The target is a glycosyltransferase 2-like domain-containing protein, possibly just one domain of it.

Target sequence: MTLDILMPFYGRVDQFRSAVESVRAQTSADWRLVIVDDVYPDTSAGEWALGLDDPRISYLRNERNLGVSGNFNRCVSLIENDFAVIMGCDDVMRPGYVARIEQLRSRFPDADLLQPGVSVIDQNGDPALPLADRVKTVLRPRGPRPRVLGGEELAASLLRGNWCYFPSLCWRSSRLREFGFREDRRVVQDLTLIMQIVLSGGSLVLDDEVVFDYRRHAASVSSQGGVDGSKFAEEREVFYEAADRCDALGWHRAARVARRHVPSRLNALSELPAALRSGDSDGRRALLRHVLGGR

Starting minibinder sequence: MSKIVTFEELIDELREAGFDAYRDGDIATIEIKSGDETFTFEFDENDDDSYIDPLIAEILLQAKKSKSDDDFRLILKLLHKLFKKFKE

The two are predicted to dock like this:
């Protein structure tokens, strides 16, 4: 059972090389890697990847920059096998990742999503636990592992805040093809797609064996779209849309969680001092609307 | 590294940062004086919404490290207003 590993590429070449080498170091041989270069200016990455002469690796360069969600959908179009992961070009896949996914697929053949254990690393590869990842730890469901989640319980859990690590998440390929990534979403395209699967009756396996290192850059994540408020406008759309769909299913507790979206409001509050220092009055207004406002 | 913040750890961290935090059974209380106002946060360990309590504490801890009293007061007022809205 070959795992499709799709790597949308636009980023630091040194981290990209580490990501590719981590895939080559897998203990299981049952994988293929497809790298989709979204017209990154430094072409030395592609030259290096092609120079590996590894028959399990394909390197493709888009004709034009498709953007994050567009490149994710290009990756989906290249899937050939029943399960896929869309790995970040700045992450590290531990040697046991593919083997662990094989074990989870065998044990839980009906699951649509597999979330293995994840460790967080900084720009230097050292362990890190910034606020965002402490929040994910607080929000993640408790209980024995592996744990199968679905229905209203899973919806409510994810709508409190997305505790998944998107680049580590293994997807049933038919679900990716059925929905795809919304290209009008820049920052919450992962939660959008996960919720479409959950609301359609899909299930998730939550595991704690650490097989993936997620690289986090503290400065870039917290400031992208935060000061101008645009990421919170996208989040608000996801939450209220999900609330309406949950109510239609009779999932009224999950709908209430979605309408409240408290951690998202707290995140907007944490951005407010930076917005005040920047002098962006439109950004300040958007943040305050998100902290205190409604639909 | 998947540390879970316990209710006791929450209270201890707030006290170490200089907040007037205390526990009476399942309820933890933080009282913060700023100017002529006193802001009270009551955390009930058994509340369905108790998952937000560590997030509120983290924001207070981070705001306390700010060198700007005006920034701290702004964050405190907004956080308290949001907290009251959540607990309605």
């Amino acid at each position: 059972m070959t795992l499709d590993i799709l790597m949308p590429f636009y980023g630091r070449v040194d981290q990209f090389r580490s990501a590719v080498e981590s895939v080559r170091a897998q203990t299981s041989a049952d994988w293929r890697l497809v790298i989709v270069d979204d017209v990154y200016p430094d072409t030395s990455a592609g030259e290096w990847a092609l120079g590996l002469d590894d028959p399990r690796i394909s390197y493709l360069r888009n004709e034009r920059n498709l953007g994050v969600s567009g490149n994710f959908n290009r990756c989906v179009s290249l899937i050939e096998n029943d399960f896929a992961v869309i790995m970040g070009c700045d992450d590290v896949m531990r040697p046991g990742y593919v083997a662990r996914i094989e074990q989870l697929r065998s044990r839980f053949p009906d699951a649509d999503l597999l979330q293995p254990g994840v460790s967080v690393i900084d720009q230097n590869g050292d362990p890190a636990l910034p606020l965002a990842d402490r929040v994910k730890t607080v929000l993640r469901p408790r209980g024995p592992r592996p744990r199968v989640l679905g229905g209203e319980e899973l919806a409510a859990s994810l709508l409190r805040g997305n505790w998944c690590y998107f680049p580590s998440l293994c997807w049933r390929s038919s679900r990716l093809r059925e929905f795809g990534f919304r290209e009008d979403r820049r920052v919450v395209q992962d939660l959008t797609l996960i919720m479409q699967i959950v609301l359609s009756g899909g299930s998730l396996v939550l595991d704690d064996e650490v097989v993936f290192d997620y690289r986090r850059h503290a400065a870039s994540v917290s400031s992208q779209g935060g000061v101008d408020g645009s990421k919170f406008a996208e989040e608000r759309e996801v939450f209220y849309e999900a609330a309406d769909r949950c109510d239609a299913l009779g999932w009224h507790r999950a709908a209430r969680v979605a309408r409240r979206h408290v951690p998202s409001r707290l995140n907007a509050l944490s951005e407010l001092p930076a917005a005040l220092r920047s002098g962006d009055s439109d950004g300040r207004r958007a943040l305050l609307r998100h902290v205190l406002g409604g639909r | 590294m998947s540390k879970i913040v316990t209710f006791e750890e929450l209270i201890d961290e707030l006290r170490e940062a200089g907040f007037d935090a205390y526990r009476d059974g399942d309820i933890a209380t933080i009282e913060i004086k700023s100017g002529d106002e006193t802001f009270t946060f009551e955390f009930d360990e058994n509340d369905d919404d108790s998952y937000i309590d560590p997030l509120i504490a983290e924001i207070l801890l981070q705001a306390k490290k700010s060198k700007s009293d005006d920034d701290f007061r702004l964050i405190l007022k907004l956080l308290h207003k949001l907290f009251k809205k959540f607990k309605e």

Every structure and outcome described here comes from computational prediction, not from measurement.

The first variant carries the binder mutations Glu58→Ala and Lys85→Tyr, and it ranks lower than the starting design. Alanine still touches target Leu131 but gives up the salt bridge to target Arg134. Tyrosine removes a positive charge near target Arg265, yet loses the lysine's hydrogen bond to the backbone of target Leu292. Either loss could be responsible.

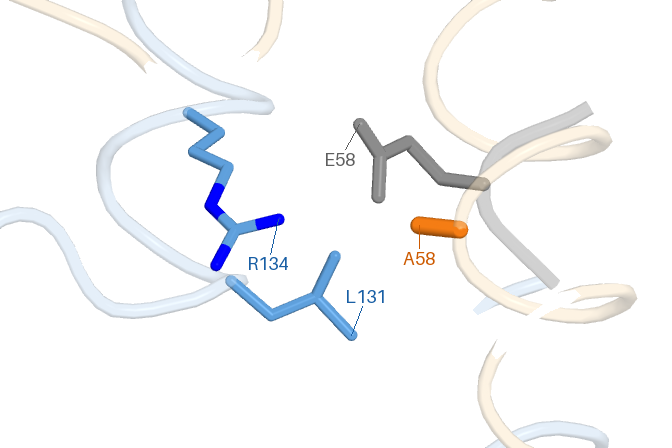
Glu58→Ala beside target Leu131 and Arg134, with the old side chain gray, the new one orange and target residues blue. Here and below, any dashes link polar atoms that lie close in one sampled model; the discussion ignores those that don't recur across predictions.

Tyr51→Gln with Glu58→Pro is strongly disfavored by the calculation. The tyrosine lies against target Leu139, Arg160 and Pro263, whereas glutamine rests only on target Val262. Proline forfeits the salt bridge and, lacking a backbone NH, may also distort the binder's second helix.

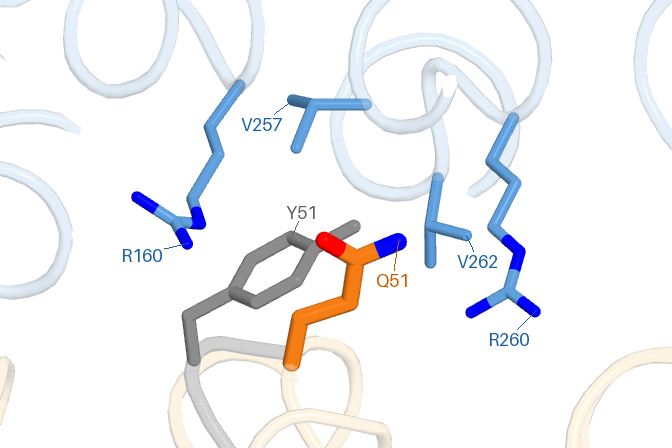
Tyr51→Gln near target Arg160, Val257, Arg260 and Val262, with the old binder overlaid on the new pose.

Combining Leu82→Met and Phe86→Thr, both in the third helix, gives a much lower rank. Methionine keeps the leucine's contacts and adds target Val291. Threonine retains a backbone hydrogen bond to target Arg260 but loses the ring's packing against that residue and target Val262 and Arg265. A small polar side chain probably covers this patch poorly, though the methionine may share the blame.

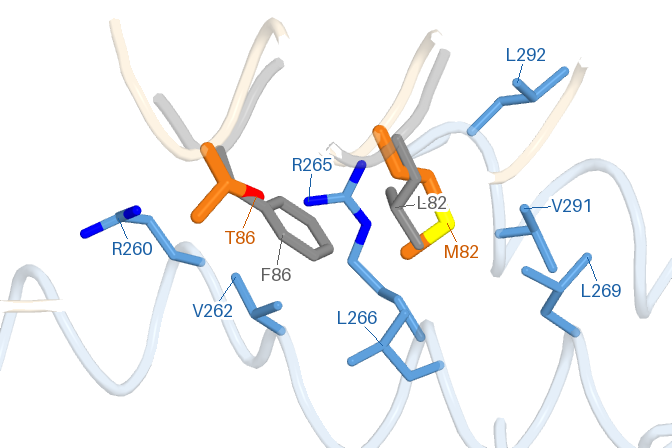
Leu82→Met and Phe86→Thr among target Arg260, Val262, Arg265, Leu266 and Val291.

Met1→Glu, Leu78→Phe and Leu79→Tyr together are expected to reduce affinity sharply. Glutamate drops the methionine's contacts with target Ser119 and Leu129. Both rings keep target Leu269, while Phe78 trades target Leu288 for Leu272 and Tyr79 adds target Leu266. The rings may be too bulky for a close fit between helices.

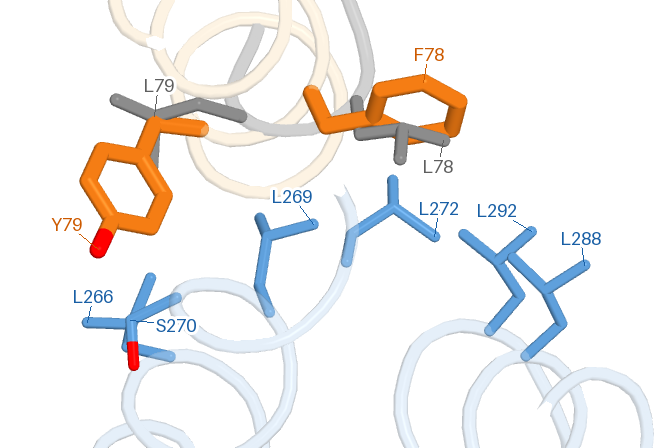
Leu78→Phe and Leu79→Tyr facing target Leu266, Leu269, Leu272 and Leu288.

Tyr51→Trp on its own ranks lower. The larger ring keeps target Leu139 and Pro263 but loses Arg160, and the binder's neighboring Ile52 comes away from target Val262. In this setting, the extra bulk appears to disturb the local packing.

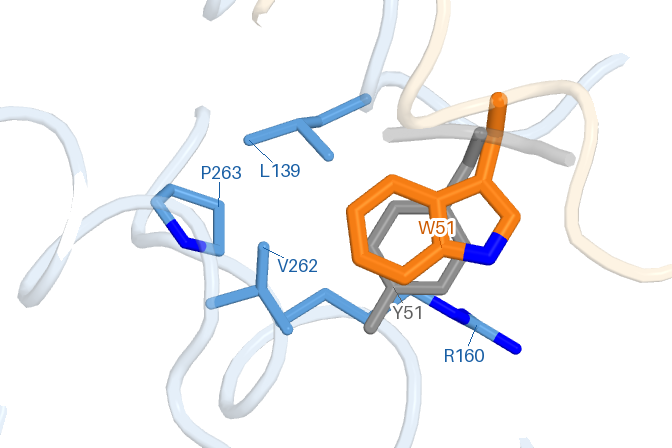
Tyr51→Trp with target Leu139, Arg160, Val262 and Pro263.

Lys81→Gln leaves the rank essentially unchanged. Both side chains only graze target Leu292, which suggests that the positive charge contributes little.

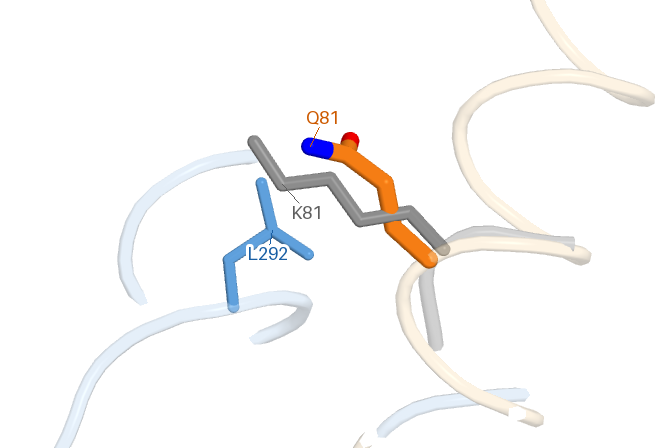
Lys81→Gln next to target Leu292.

For Leu74→Val, the calculation shows no clear preference. The shorter side chain loses target Leu272 and Leu276, so this hydrophobic contact seems dispensable.

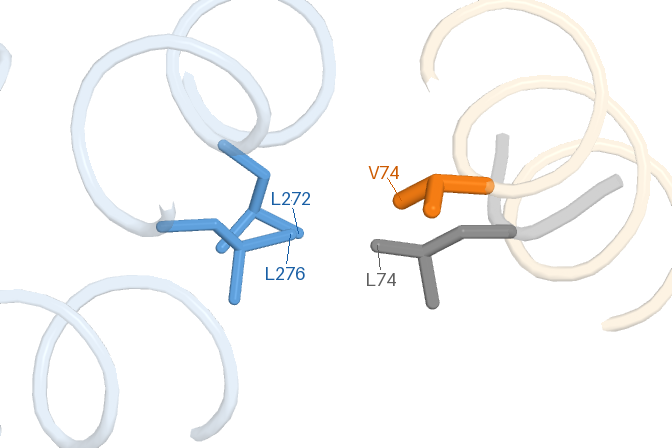
Leu74→Val opposite target Leu272 and Leu276.

A variant with Leu79→Phe and Lys85→Trp ranks far lower. Phenylalanine reaches target Leu266 as well as Leu269, while tryptophan merely brushes target Leu292 and lacks the lysine's hydrogen bond. Rings at each position have appeared in losing variants before, but never alone, so the cost cannot be divided.

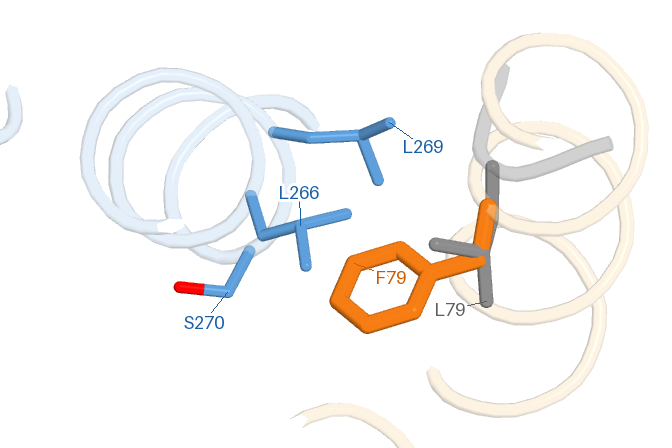
Leu79→Phe near target Leu266, Leu269 and Ser270.

Glu58→Leu is expected to enhance affinity, and this variant replaces the starting design as the running best. The salt bridge disappears, but leucine packs against target Leu131, Arg134 and Val135. An arginine offers a hydrocarbon stem as well as a charge, and covering this largely nonpolar patch seems worth more than the ion pair. Alanine and proline also removed the charge, but without comparable coverage.

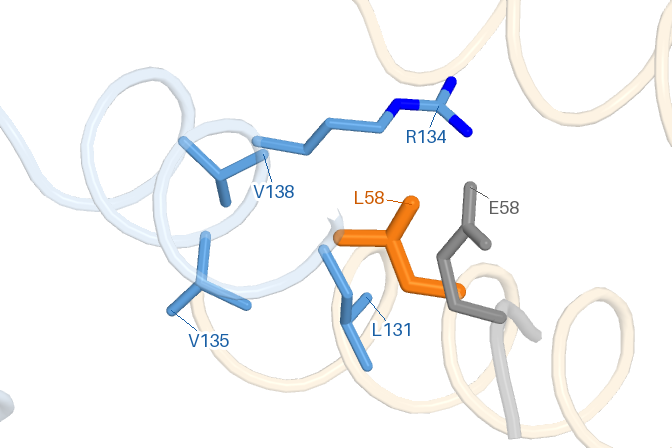
Glu58→Leu against target Leu131, Arg134, Val135 and Val138.

Adding Ile59→Val and Phe86→Leu is favored by the calculation, so both join Leu58 in the running best. Valine maintains the contact with target Leu266. Leu86 keeps the backbone hydrogen bond to target Arg260 and packs on that residue and target Val262, as threonine could not. Elsewhere, binder Leu55 gains target Leu139 while binder Tyr51 loses target Pro263. The smaller side chains may let the helices settle differently, but neither mutation is tested alone.

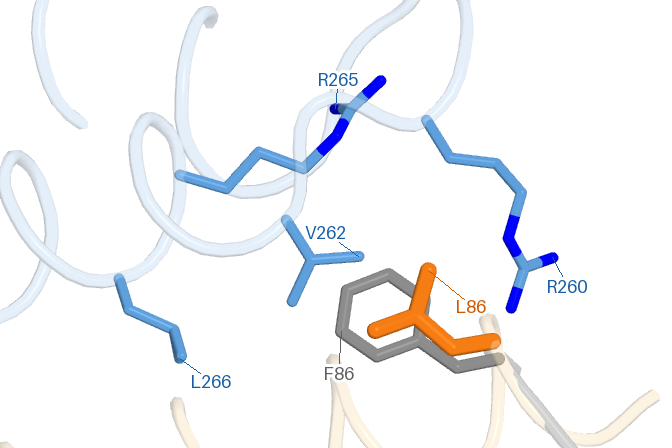
Phe86→Leu beside target Arg260, Val262, Arg265 and Leu266.

With Ile4→Thr, Leu10→Tyr and Leu78→Glu, the rank stays about level. Thr4 has no stable contact, Tyr10 reaches target Val138, and binder Glu9 gains a salt bridge to target Arg142. Glu78 still lies against target Leu269 and Leu288 and adds Leu272. Its methylene groups may stand in for leucine, or the other gains may mask a cost.

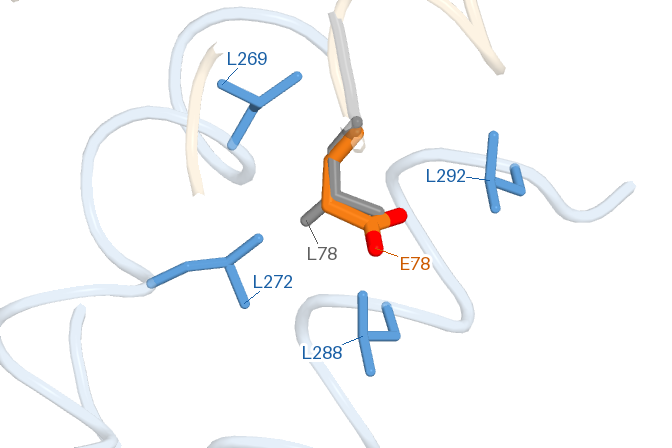
Leu78→Glu among target Leu269, Leu272, Leu288 and Leu292.

The combination of Leu58→Asp, Leu61→Trp and Gln62→Phe is heavily disfavored. Aspartate, short and charged, gives up most of the leucine's packing, and binder Glu13 loses its salt bridge to target Arg134. Neither ring finds a steady partner, and position 62 loses target Leu131. The result fits a need for nonpolar coverage at 58, without isolating it.

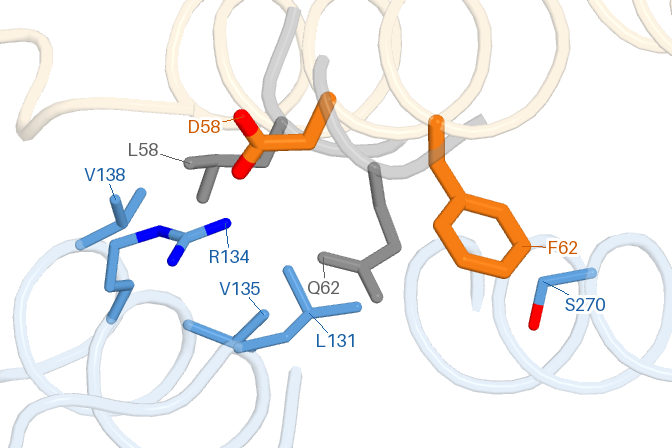
Leu58→Asp and Gln62→Phe near target Leu131, Arg134, Val135 and Ser270.

Leu78→Met, Leu79→Phe and Lys81→Asp bring a large drop in rank. Met78 exchanges target Leu288 for Leu272, and Asp81 leaves target Leu292. Phe79 again reaches target Leu266, while binder Leu55 and Val59 both lose that residue and binder Asp49 loses its salt bridge to target Arg260. The ring may be crowding out other contacts.

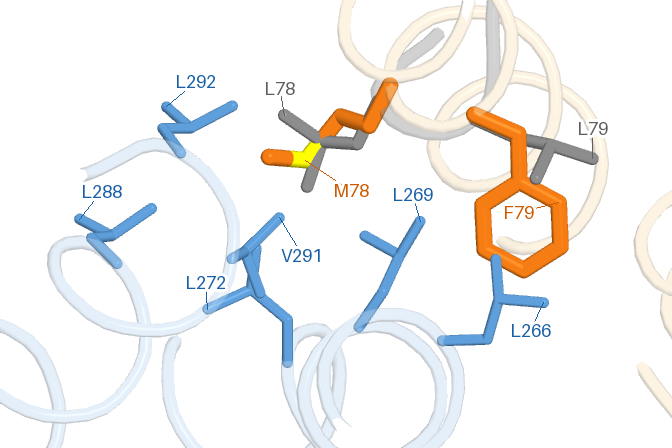
Leu78→Met and Leu79→Phe with target Leu266, Leu269, Leu272 and Leu288.

Val5→Ile has little effect on predicted affinity. This loop residue moves from target Thr137 to Arg134 and Val138, and its backbone hydrogen bonds to target Arg142. The new contacts bring no clear benefit, and valine stays.

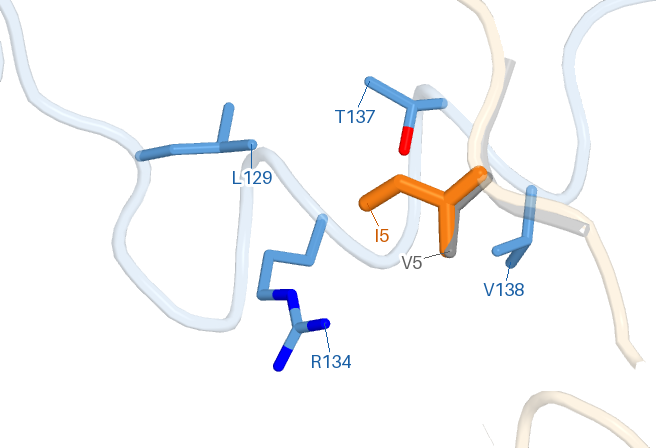
Val5→Ile near target Leu129, Arg134, Thr137 and Val138.

Ile4→Ala plus Gln62→Glu ranks about the same as the running best. Position 4 is only lightly engaged either way, and glutamate lies on target Leu131 as glutamine does. Both changes appear to be tolerated.

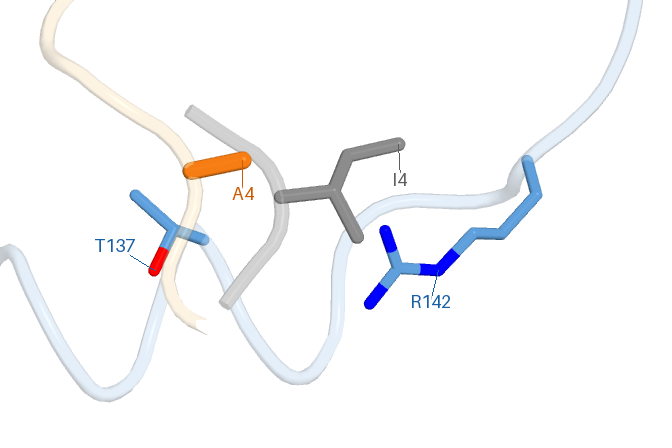
Ile4→Ala beside target Thr137 and Arg142.

Asp26→Asn, Tyr51→Trp and Val59→Arg together rank higher, and all three enter the running best. Position 26 has no steady target contact before or after. Trp51 keeps target Arg160 and adds Val257 and Val262. Arg59 packs against target Leu131 and Leu266 and hydrogen bonds to the Leu266 backbone and to target Asn267 and Ser270. Its long stem and polar tip suit that mixed surface. Since tryptophan alone ranked lower in the starting design, either its new surroundings suit it better or the other mutations outweigh its cost.

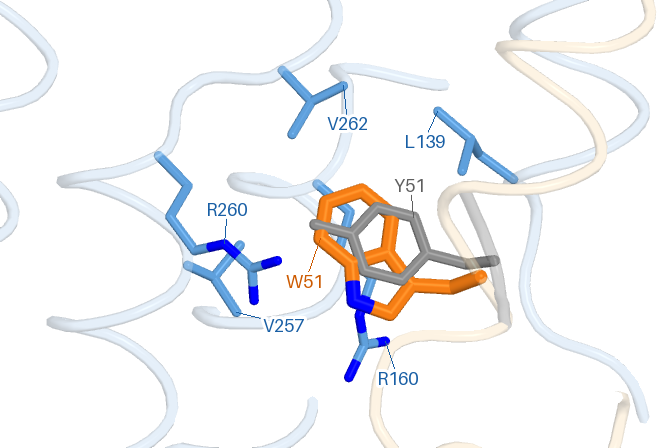
Tyr51→Trp among target Leu139, Arg160, Val257, Arg260 and Val262.

This variant is the best overall, ranking far above the start with a confidently predicted interface. It carries Asp26→Asn, Tyr51→Trp, Glu58→Leu, Ile59→Arg and Phe86→Leu.

Final sequence: MSKIVTFEELIDELREAGFDAYRDGNIATIEIKSGDETFTFEFDENDDDSWIDPLIALRLLQAKKSKSDDDFRLILKLLHKLFKKLKE

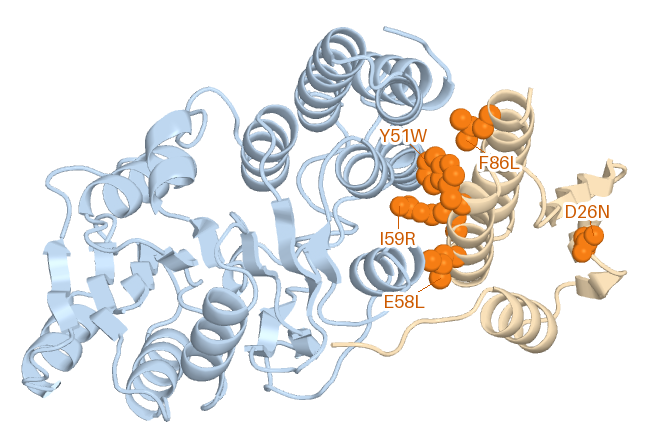
The final complex, with the target pale blue, the binder pale orange and side chains that differ from the start as orange spheres.

For this target, the predictions favor a largely hydrophobic face built from the binder's second and third helices. The clearest preference is leucine at 58, covering target Leu131, Arg134 and Val135. Nearby, binder Ile52 and Leu55 pack on target Val262, and an aromatic residue at 51 meets target Arg160. In the third helix, binder Ile75, Leu78 and Leu79 surround target Leu269, binder Leu82 meets target Leu266, and a sizable hydrophobic residue at 86 covers target Arg260 and Val262.

Polar groups are favored where they have partners. Arginine at 59 reaches target Asn267 and Ser270, while binder Glu13, Asp49 and Asp71 pair with target arginines, although these acids are not themselves varied. Positions 4, 5, 74 and 81 tolerate modest changes. The predictions argue against rings at 79 or 85, alanine, proline or aspartate at 58, glutamine at 51 and threonine at 86, with the caution that each appears only alongside other mutations.